Reading a nanobody interface with a DUF4410 protein

The starting design was a 116-residue nanobody that sat across helix, loop and strand residues of its target, a DUF4410 domain-containing protein from Gammaproteobacteria.

Target sequence: MKRSFGLITLLSLFMLAGCATTPADVAGAGTQLETRQIQTREYDTLDKAMTMRSVIATLQDLGFTIDQADAELGTVTATRLHEYTMRMTVTVVQKEGRRISVRANARVGENSVTDANTYQDFFVVLDKAMFLTLHKVD

Starting nanobody: QVQLVESGGGLVRTGGSLRLSCAASGSTLGNNNVKWYRQAPGLQREWIATIFPRFKNDYASSVEGRFTGSRENEETVYLYLNNLEPEDTAVYYCEVFDRETFGNYWGQGTQVTVSS

Co-folded model of the target and the binder:
């Protein structure tokens, strides 16, 4: 009378395997949402040229060299060299209601950067530069 | 308009050292990054270093470990050339992207000649 014991053990192992697929899907979705949310900041200003100068200063302080800046288009492209090359494109767009939007896109090779810390590091420095500029007599 | 001036070039024997400088005439470098290039006769201009105010410097593999950049202040950047070899013979240029004008500016260059 030992046939029932082996069947119960197999069911327990099967149930444990079924839990692994659900947490991975939820974690993946949260990561993508976090990345999109941190790629854009808005500032209460009409001064696009000042905003672009702050973006350029921020990139240079983070170890980027500027490849191109176009004040009319509101675009800045920059490259940082280390063991690998990171390219960043920053777009500055004037919006309605006295606001300017800054969007950053970083790439390593052909892959878009999805690491939240990369964008957070950029915007932390940019926010400080924007605050000092908007509150200083220069 | 920013005018850059390189200086410190000269003739040196293999294994010798030189100190190059890059300064803005009638202005400052500010917190702008300074890039160093060189051009040997008959070759294309080669990037060799980028000197940052608040980030570690970048170097081309051809000069890493031998060349060291420093920024003394907002007015002058130095490039120390050590253990020089004949293949380091070139005109050395500095370049600045100026965040105020959105423009690139170059110096006229300084000649470095390394003899055997």
């Amino acid at each position: 009378m030992k046939r029932s014991f082996g069947l119960i053990t197999l069911l327990s192992l099967f149930m444990l395997a079924g839990c692994a697929t659900t947490p991975a899907d939820v974690a993946g979705a949260g990561t993508q949402l976090e990345t999109r949310q941190i790629q854009t900041r808005e500032y209460d200003t009409l001064d696009k040229a000042m905003t672009m100068r702050s973006v350029i200063a921020t990139l240079q302080d983070l170890g980027f060299t500027i490849d191109q800046a176009d004040a009319e288009l509101g675009t800045v492209t920059a490259t940082r060299l280390h063991e690998y090359t990171m390219r960043m494109t920053v777009t500055v767009v004037q919006k309605e209601g006295r606001r300017i939007s800054v969007r950053a896109n970083a790439r390593v090779g052909e892959n878009s950067v999805t690491d939240a810390n990369t964008y957070q590091d950029f915007f932390v420095v940019l926010d400080k530069a924007m605050f000092l500029t908007l509150h200083k007599v220069d | 308009q920013v005018q850059l001036v390189e200086s410190g070039g000269g003739l040196v024997r293999t294994g010798g050292s030189l100190r190059l400088s890059c300064a803005a005439s009638g202005s400052t470098l500010g917190n702008n990054n300074v890039k160093w290039y060189r051009q040997a006769p008959g070759l294309q201009r080669e990037w060799i270093a980028t000197i940052f105010p608040r980030f570690k410097n970048d170097y081309a593999s051809s000069v890493e470990g031998r060349f060291t950049g420093s920024r003394e202040n907002e007015e002058t950047v130095y490039l120390y050339l050590n253990n020089l070899e004949p293949e380091d013979t070139a005109v050395y240029y500095c370049e600045v992207f100026d965040r105020e004008t959105f423009g690139n500016y170059w110096g006229q260059g300084t000649q470095v000649t390394v003899s055997s």

Residues are numbered sequentially along each chain, not by an antibody scheme. The nanobody's CDR3 lay against a target helix bearing R53, I56 and Q60 and reached over to target I66 and A69. CDR2 covered the target from D61 to T65, along with H82, while CDR1 met target Q60, F64 and T65. All structures were computed, and every effect on binding was judged from a model's assessment of the interface, not from measurement.

Each design was built on, and compared with, the best one so far, called the template. Mutations always refer to the nanobody.

The first design was F97H/R99L, in CDR3. F97 had rested against target I56, I66 and A69, while R99 had touched target I56 and A57 and hydrogen-bonded to Q60. Predicted binding was much weaker, and the nanobody could not be placed reliably. A polar histidine may have suited the hydrophobic patch poorly, but the two mutations were not tested separately.

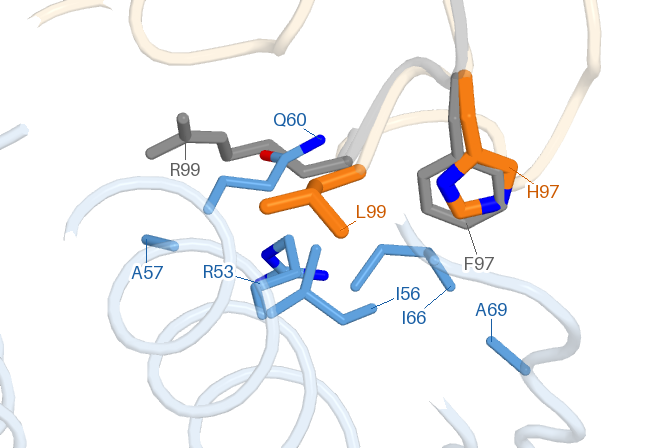
F97H/R99L laid onto the template's pose near target I56, Q60, I66 and A69, with old side chains in gray, new ones in orange and target residues in blue. Each close-up shows one of several predicted models, with close polar atoms joined by dashes; the discussion ignores those that don't recur across predictions.

R54W/K56Y made two basic CDR2 residues aromatic. R54 had formed a salt bridge with target D61, and K56 had only grazed target H82. Predicted affinity was far lower. No trustworthy pose emerged, so the loss of the charge pair was a plausible cause but no more than that.

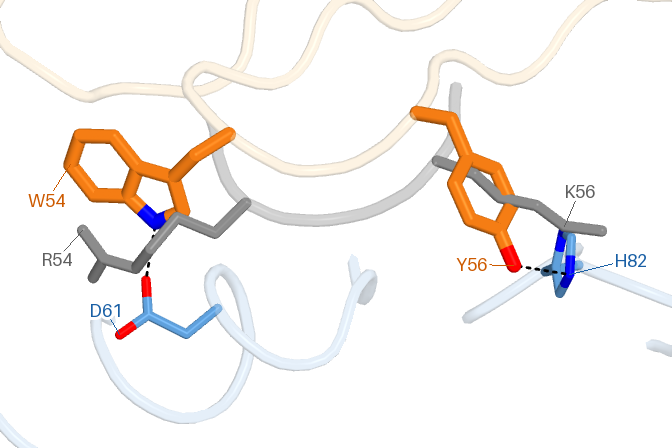
R54W/K56Y beside target D61 and H82.

T50Y enlarged a CDR2 residue that had leaned on target T65. Predicted binding was essentially unchanged, and the template was retained. The tyrosine kept that contact and reached target L81, and nanobody K35 gained a hydrogen bond to the backbone of target I66. The contacts did not explain why these additions brought no benefit.

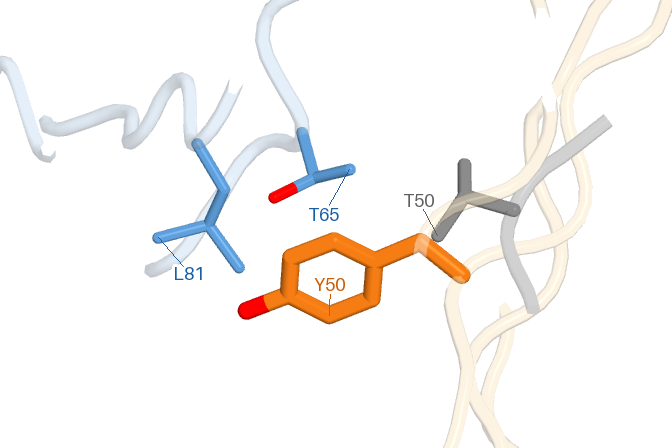
T50Y with target T65 and L81.

D58Y/R99V altered CDR2 and CDR3 together. D58 had brushed target L81 and H82, and R99 had lain along the target helix at I56, A57 and Q60. Predicted affinity was higher, and this design became the template. Y58 settled against target H82, and the V99 backbone hydrogen-bonded to target R53. Nanobody N31 and N33 gained hydrogen bonds to target Q60, although N33 lost its bond to the backbone of target F64 and nanobody F55 left target H82. Tyrosine may have offered a better packing surface, or removing the arginine may have freed target Q60 for CDR1. Neither mutation could be credited alone.

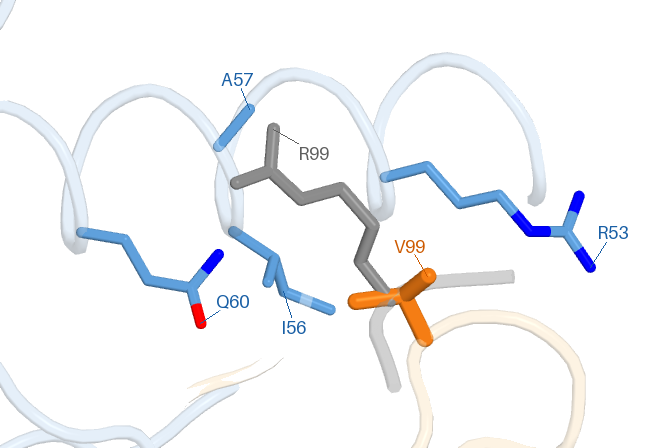
R99V near target R53, I56, A57 and Q60.

E100V removed a CDR3 charge. E100 had held target R53 through a salt bridge and a backbone hydrogen bond. The design had weaker predicted binding and was set aside. Valine made no lasting target contact, and the backbone bond from nanobody V99 to target R53 also vanished. The charge pair had probably helped hold this stretch of loop against the helix.

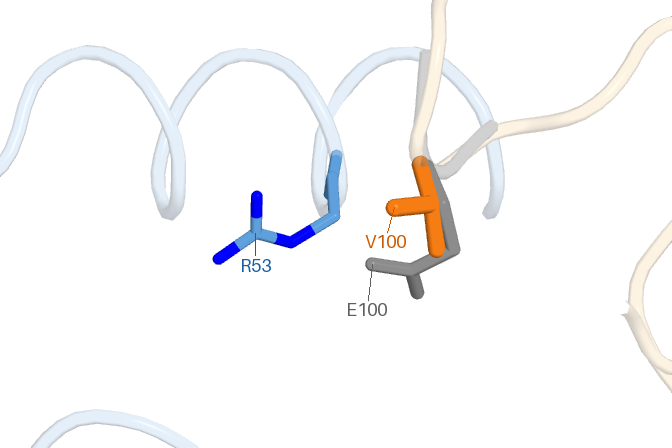
E100V and target R53.

F55V shrank a CDR2 side chain that had covered target L62 and G63, where the helix gave way to a loop. Predicted affinity came out lower, so F55 stayed. Valine touched target D61 instead, nanobody N33 lost a hydrogen bond to the backbone of target I66, and nanobody F97 lost contact with target Q68. Glycine leaves the backbone exposed, and a flat ring likely covered it better than a short, branched side chain could.

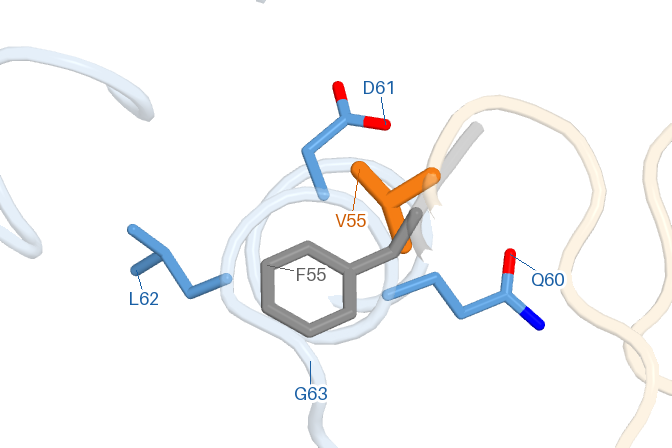
F55V beside target Q60, D61, L62 and G63.

N33Q lengthened a CDR1 amide by one methylene. N33 had touched target Q60 and T65, with hydrogen bonds to Q60 and the I66 backbone. Predicted binding was stronger, making this the new template. Q33 kept its own backbone bond to target Q60 and the bond to I66, but traded its other Q60 contacts for packing against I66. Nanobody F52 and Y58 gained contact with target Q60 and G63, respectively, while nanobody F97 left target Q68. The extra reach may have let the amide meet the strand more comfortably.

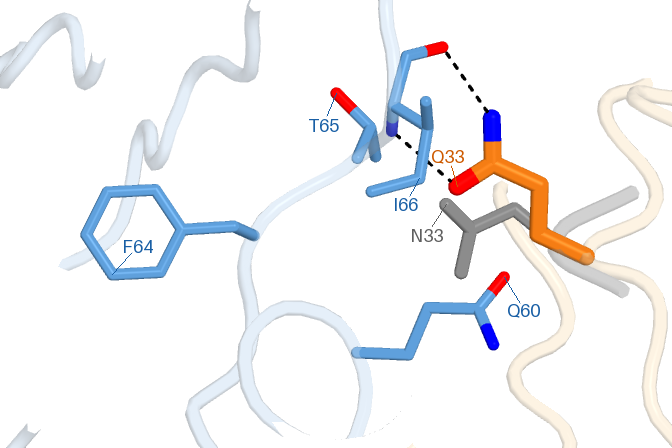
N33Q among target Q60, F64, T65 and I66.

In T50L/F97R, the threonine had contacted target T65, and the phenylalanine had covered target I56, I66 and A69. The result was much lower predicted affinity, with no dependable placement of the nanobody. Burying a charge among nonpolar side chains is costly, which made R97 the likelier culprit, though L50 could have contributed.

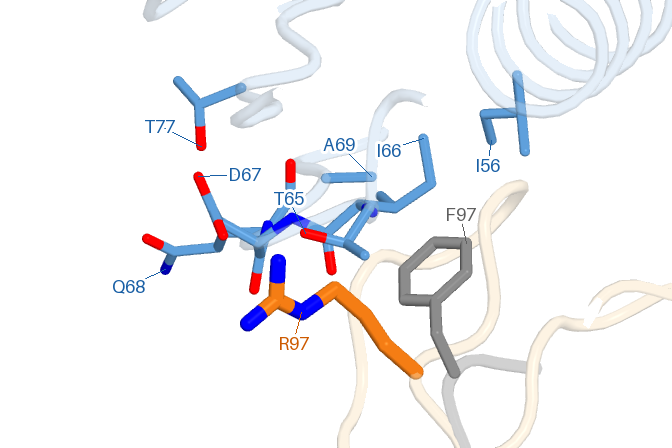
F97R laid onto the template's pose, with target residues including I56, I66, D67 and A69.

Q33Y/K56T changed the glutamine that lay on target T65 and I66 and a lysine that by then hydrogen-bonded to target H82. Predicted affinity held about level, and neither mutation was kept. Y33 preserved the hydrogen bonds to target Q60 and I66 and packed against Q60 and T65, whereas T56 had no consistent partner. Nanobody F55 and V99 picked up target H82 and I56, respectively, but nanobody F52 and P53 lost target Q60, and nanobody F97 lost target A69. Gains and losses may have cancelled.

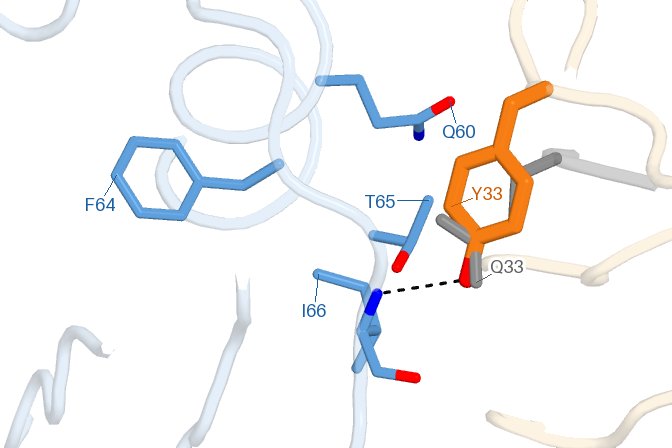
Q33Y with target Q60, F64, T65 and I66.

N31S/Q33N shortened two CDR1 residues. Both had bonded to target Q60 through their backbones, and Q33 had also engaged target T65 and I66. Predicted binding was weaker, and the template stood. Both positions kept their hydrogen bonds, but N33 did not pack against target I66. Nanobody F52 lost target Q60 and nanobody Y58 lost target G63, while nanobody N104 gained a bond to the backbone of target D67. Because this largely mirrored N33Q, the shorter residue 33 was the probable cause, although an effect of S31 could not be excluded.

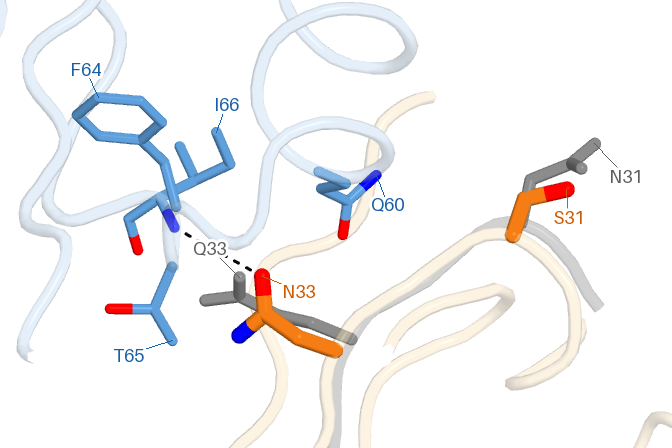
N31S/Q33N near target Q60, F64, T65 and I66.

F55Y added a hydroxyl to the ring lying over target L62 and G63. There was no appreciable change in predicted binding, and F55 was retained. Tyrosine made the same contacts, which, together with F55V, suggested that the ring was what mattered.

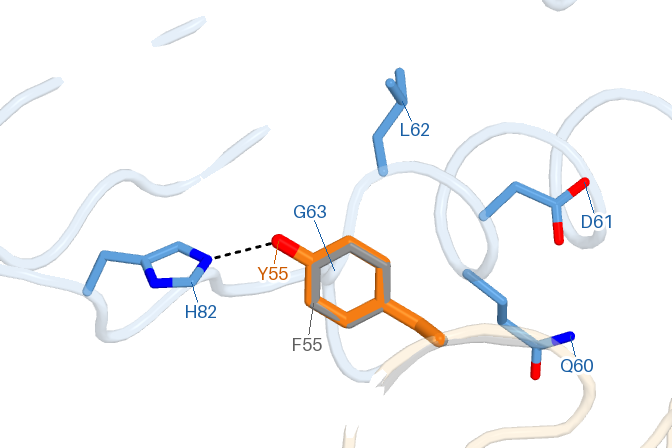
F55Y with target Q60 through G63 and H82.

T50Y was then tried on the current template, where T50 still touched target T65. Predicted affinity was again similar, and the mutation was not adopted. The contact with target L81 and the bond from nanobody K35 to target I66 reappeared. Target Q60 gained a side-chain bond from nanobody Q33 but lost its bonds to the CDR1 backbone and its contact with nanobody F52. The position seemed to have room for a ring without needing one.

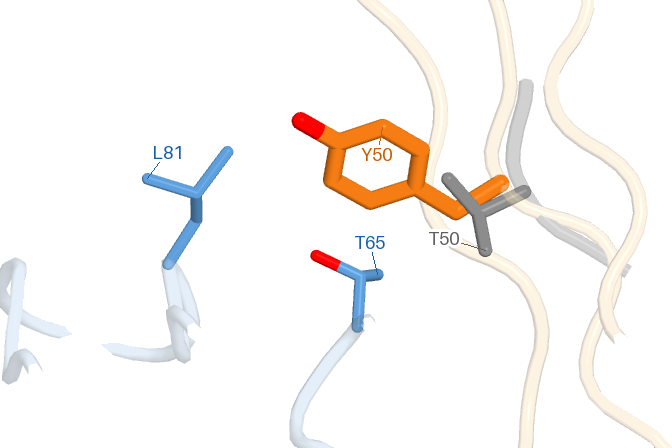
T50Y beside target T65 and L81.

F97L put an aliphatic residue in place of the ring on target I56, I66 and A69. Predicted binding stayed about the same, leaving F97 in the template. Leucine touched target Q68 and A69, and nanobody V99 and E100 lost their backbone bonds to target R53. In CDR1, Q33 gained contacts with target Q60 and the F64 backbone, and nanobody K35 bonded to the backbone of target I66. These gains may have compensated for the smaller side chain.

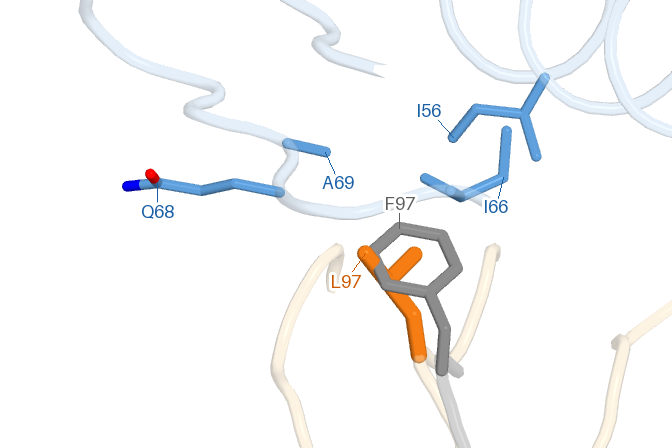
F97L among target I56, I66, Q68 and A69.

F52L made the same substitution in CDR2, where F52 had spanned target Q60, G63, F64 and T65. With higher predicted affinity, this design became the template. L52 touched only target G63 and F64, and nanobody N31 and Q33 lost their backbone bonds to target Q60. The contacts alone did not account for the gain; perhaps leucine fitted the target loop with less crowding.

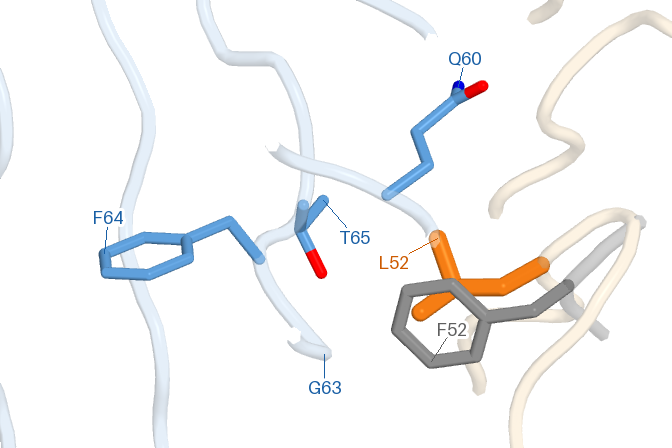
F52L beside target Q60, G63, F64 and T65.

F97W enlarged the ring that sat on target I56, I66 and A69. Predicted binding was far weaker, and the mutation was dropped. Tryptophan touched the same residues, so the contacts offered no explanation. Since leucine had been tolerated, the indole may have been too bulky for the space.

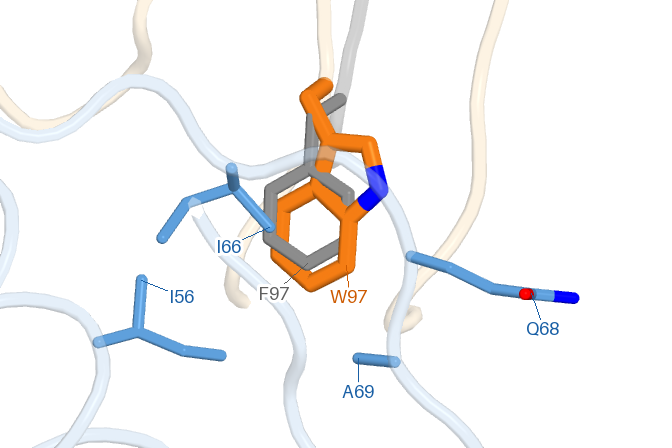
F97W with target I56, I66, Q68 and A69.

The best design overall carried N33Q/F52L/D58Y/R99V. Its interface was modelled with confidence, and its predicted binding was much stronger than that of the starting nanobody.

Final nanobody: QVQLVESGGGLVRTGGSLRLSCAASGSTLGNNQVKWYRQAPGLQREWIATILPRFKNYYASSVEGRFTGSRENEETVYLYLNNLEPEDTAVYYCEVFDVETFGNYWGQGTQVTVSS

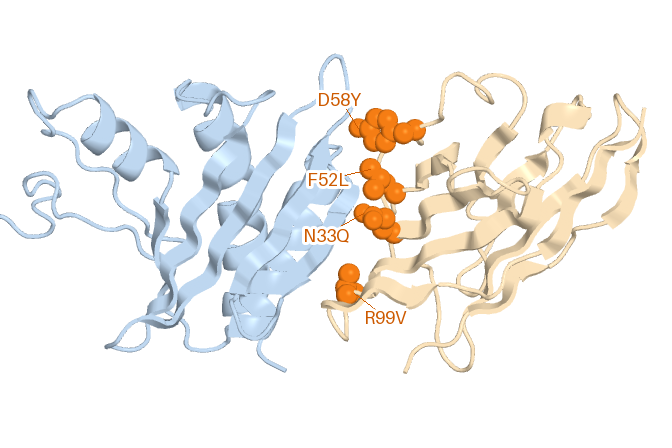
The whole final complex, with the target in pale blue, the nanobody in pale orange and the side chains that differ from the start as orange spheres.

For this target, the predictions favored hydrophobic packing flanked by charge pairs. Nanobody F97 and F102, the latter never varied, covered the patch around target I56 and A69. Position 97 accepted phenylalanine or leucine, whereas tryptophan, and double mutants containing histidine or arginine there, had much lower predicted affinity. An acidic residue at nanobody position 100 suited target R53, and a basic one at 54 appeared to suit target D61, though it was changed only in a pair.

Along the target's loop and strand, the predictions favored glutamine over asparagine at nanobody position 33, leucine over phenylalanine at 52, and an aromatic ring at 55. Nanobody Y58 and V99 were favored together, while threonine sufficed at 50. They argued against removing the salt bridges, shrinking residue 55 to valine, overfilling position 97, or assuming that more contacts meant stronger predicted binding.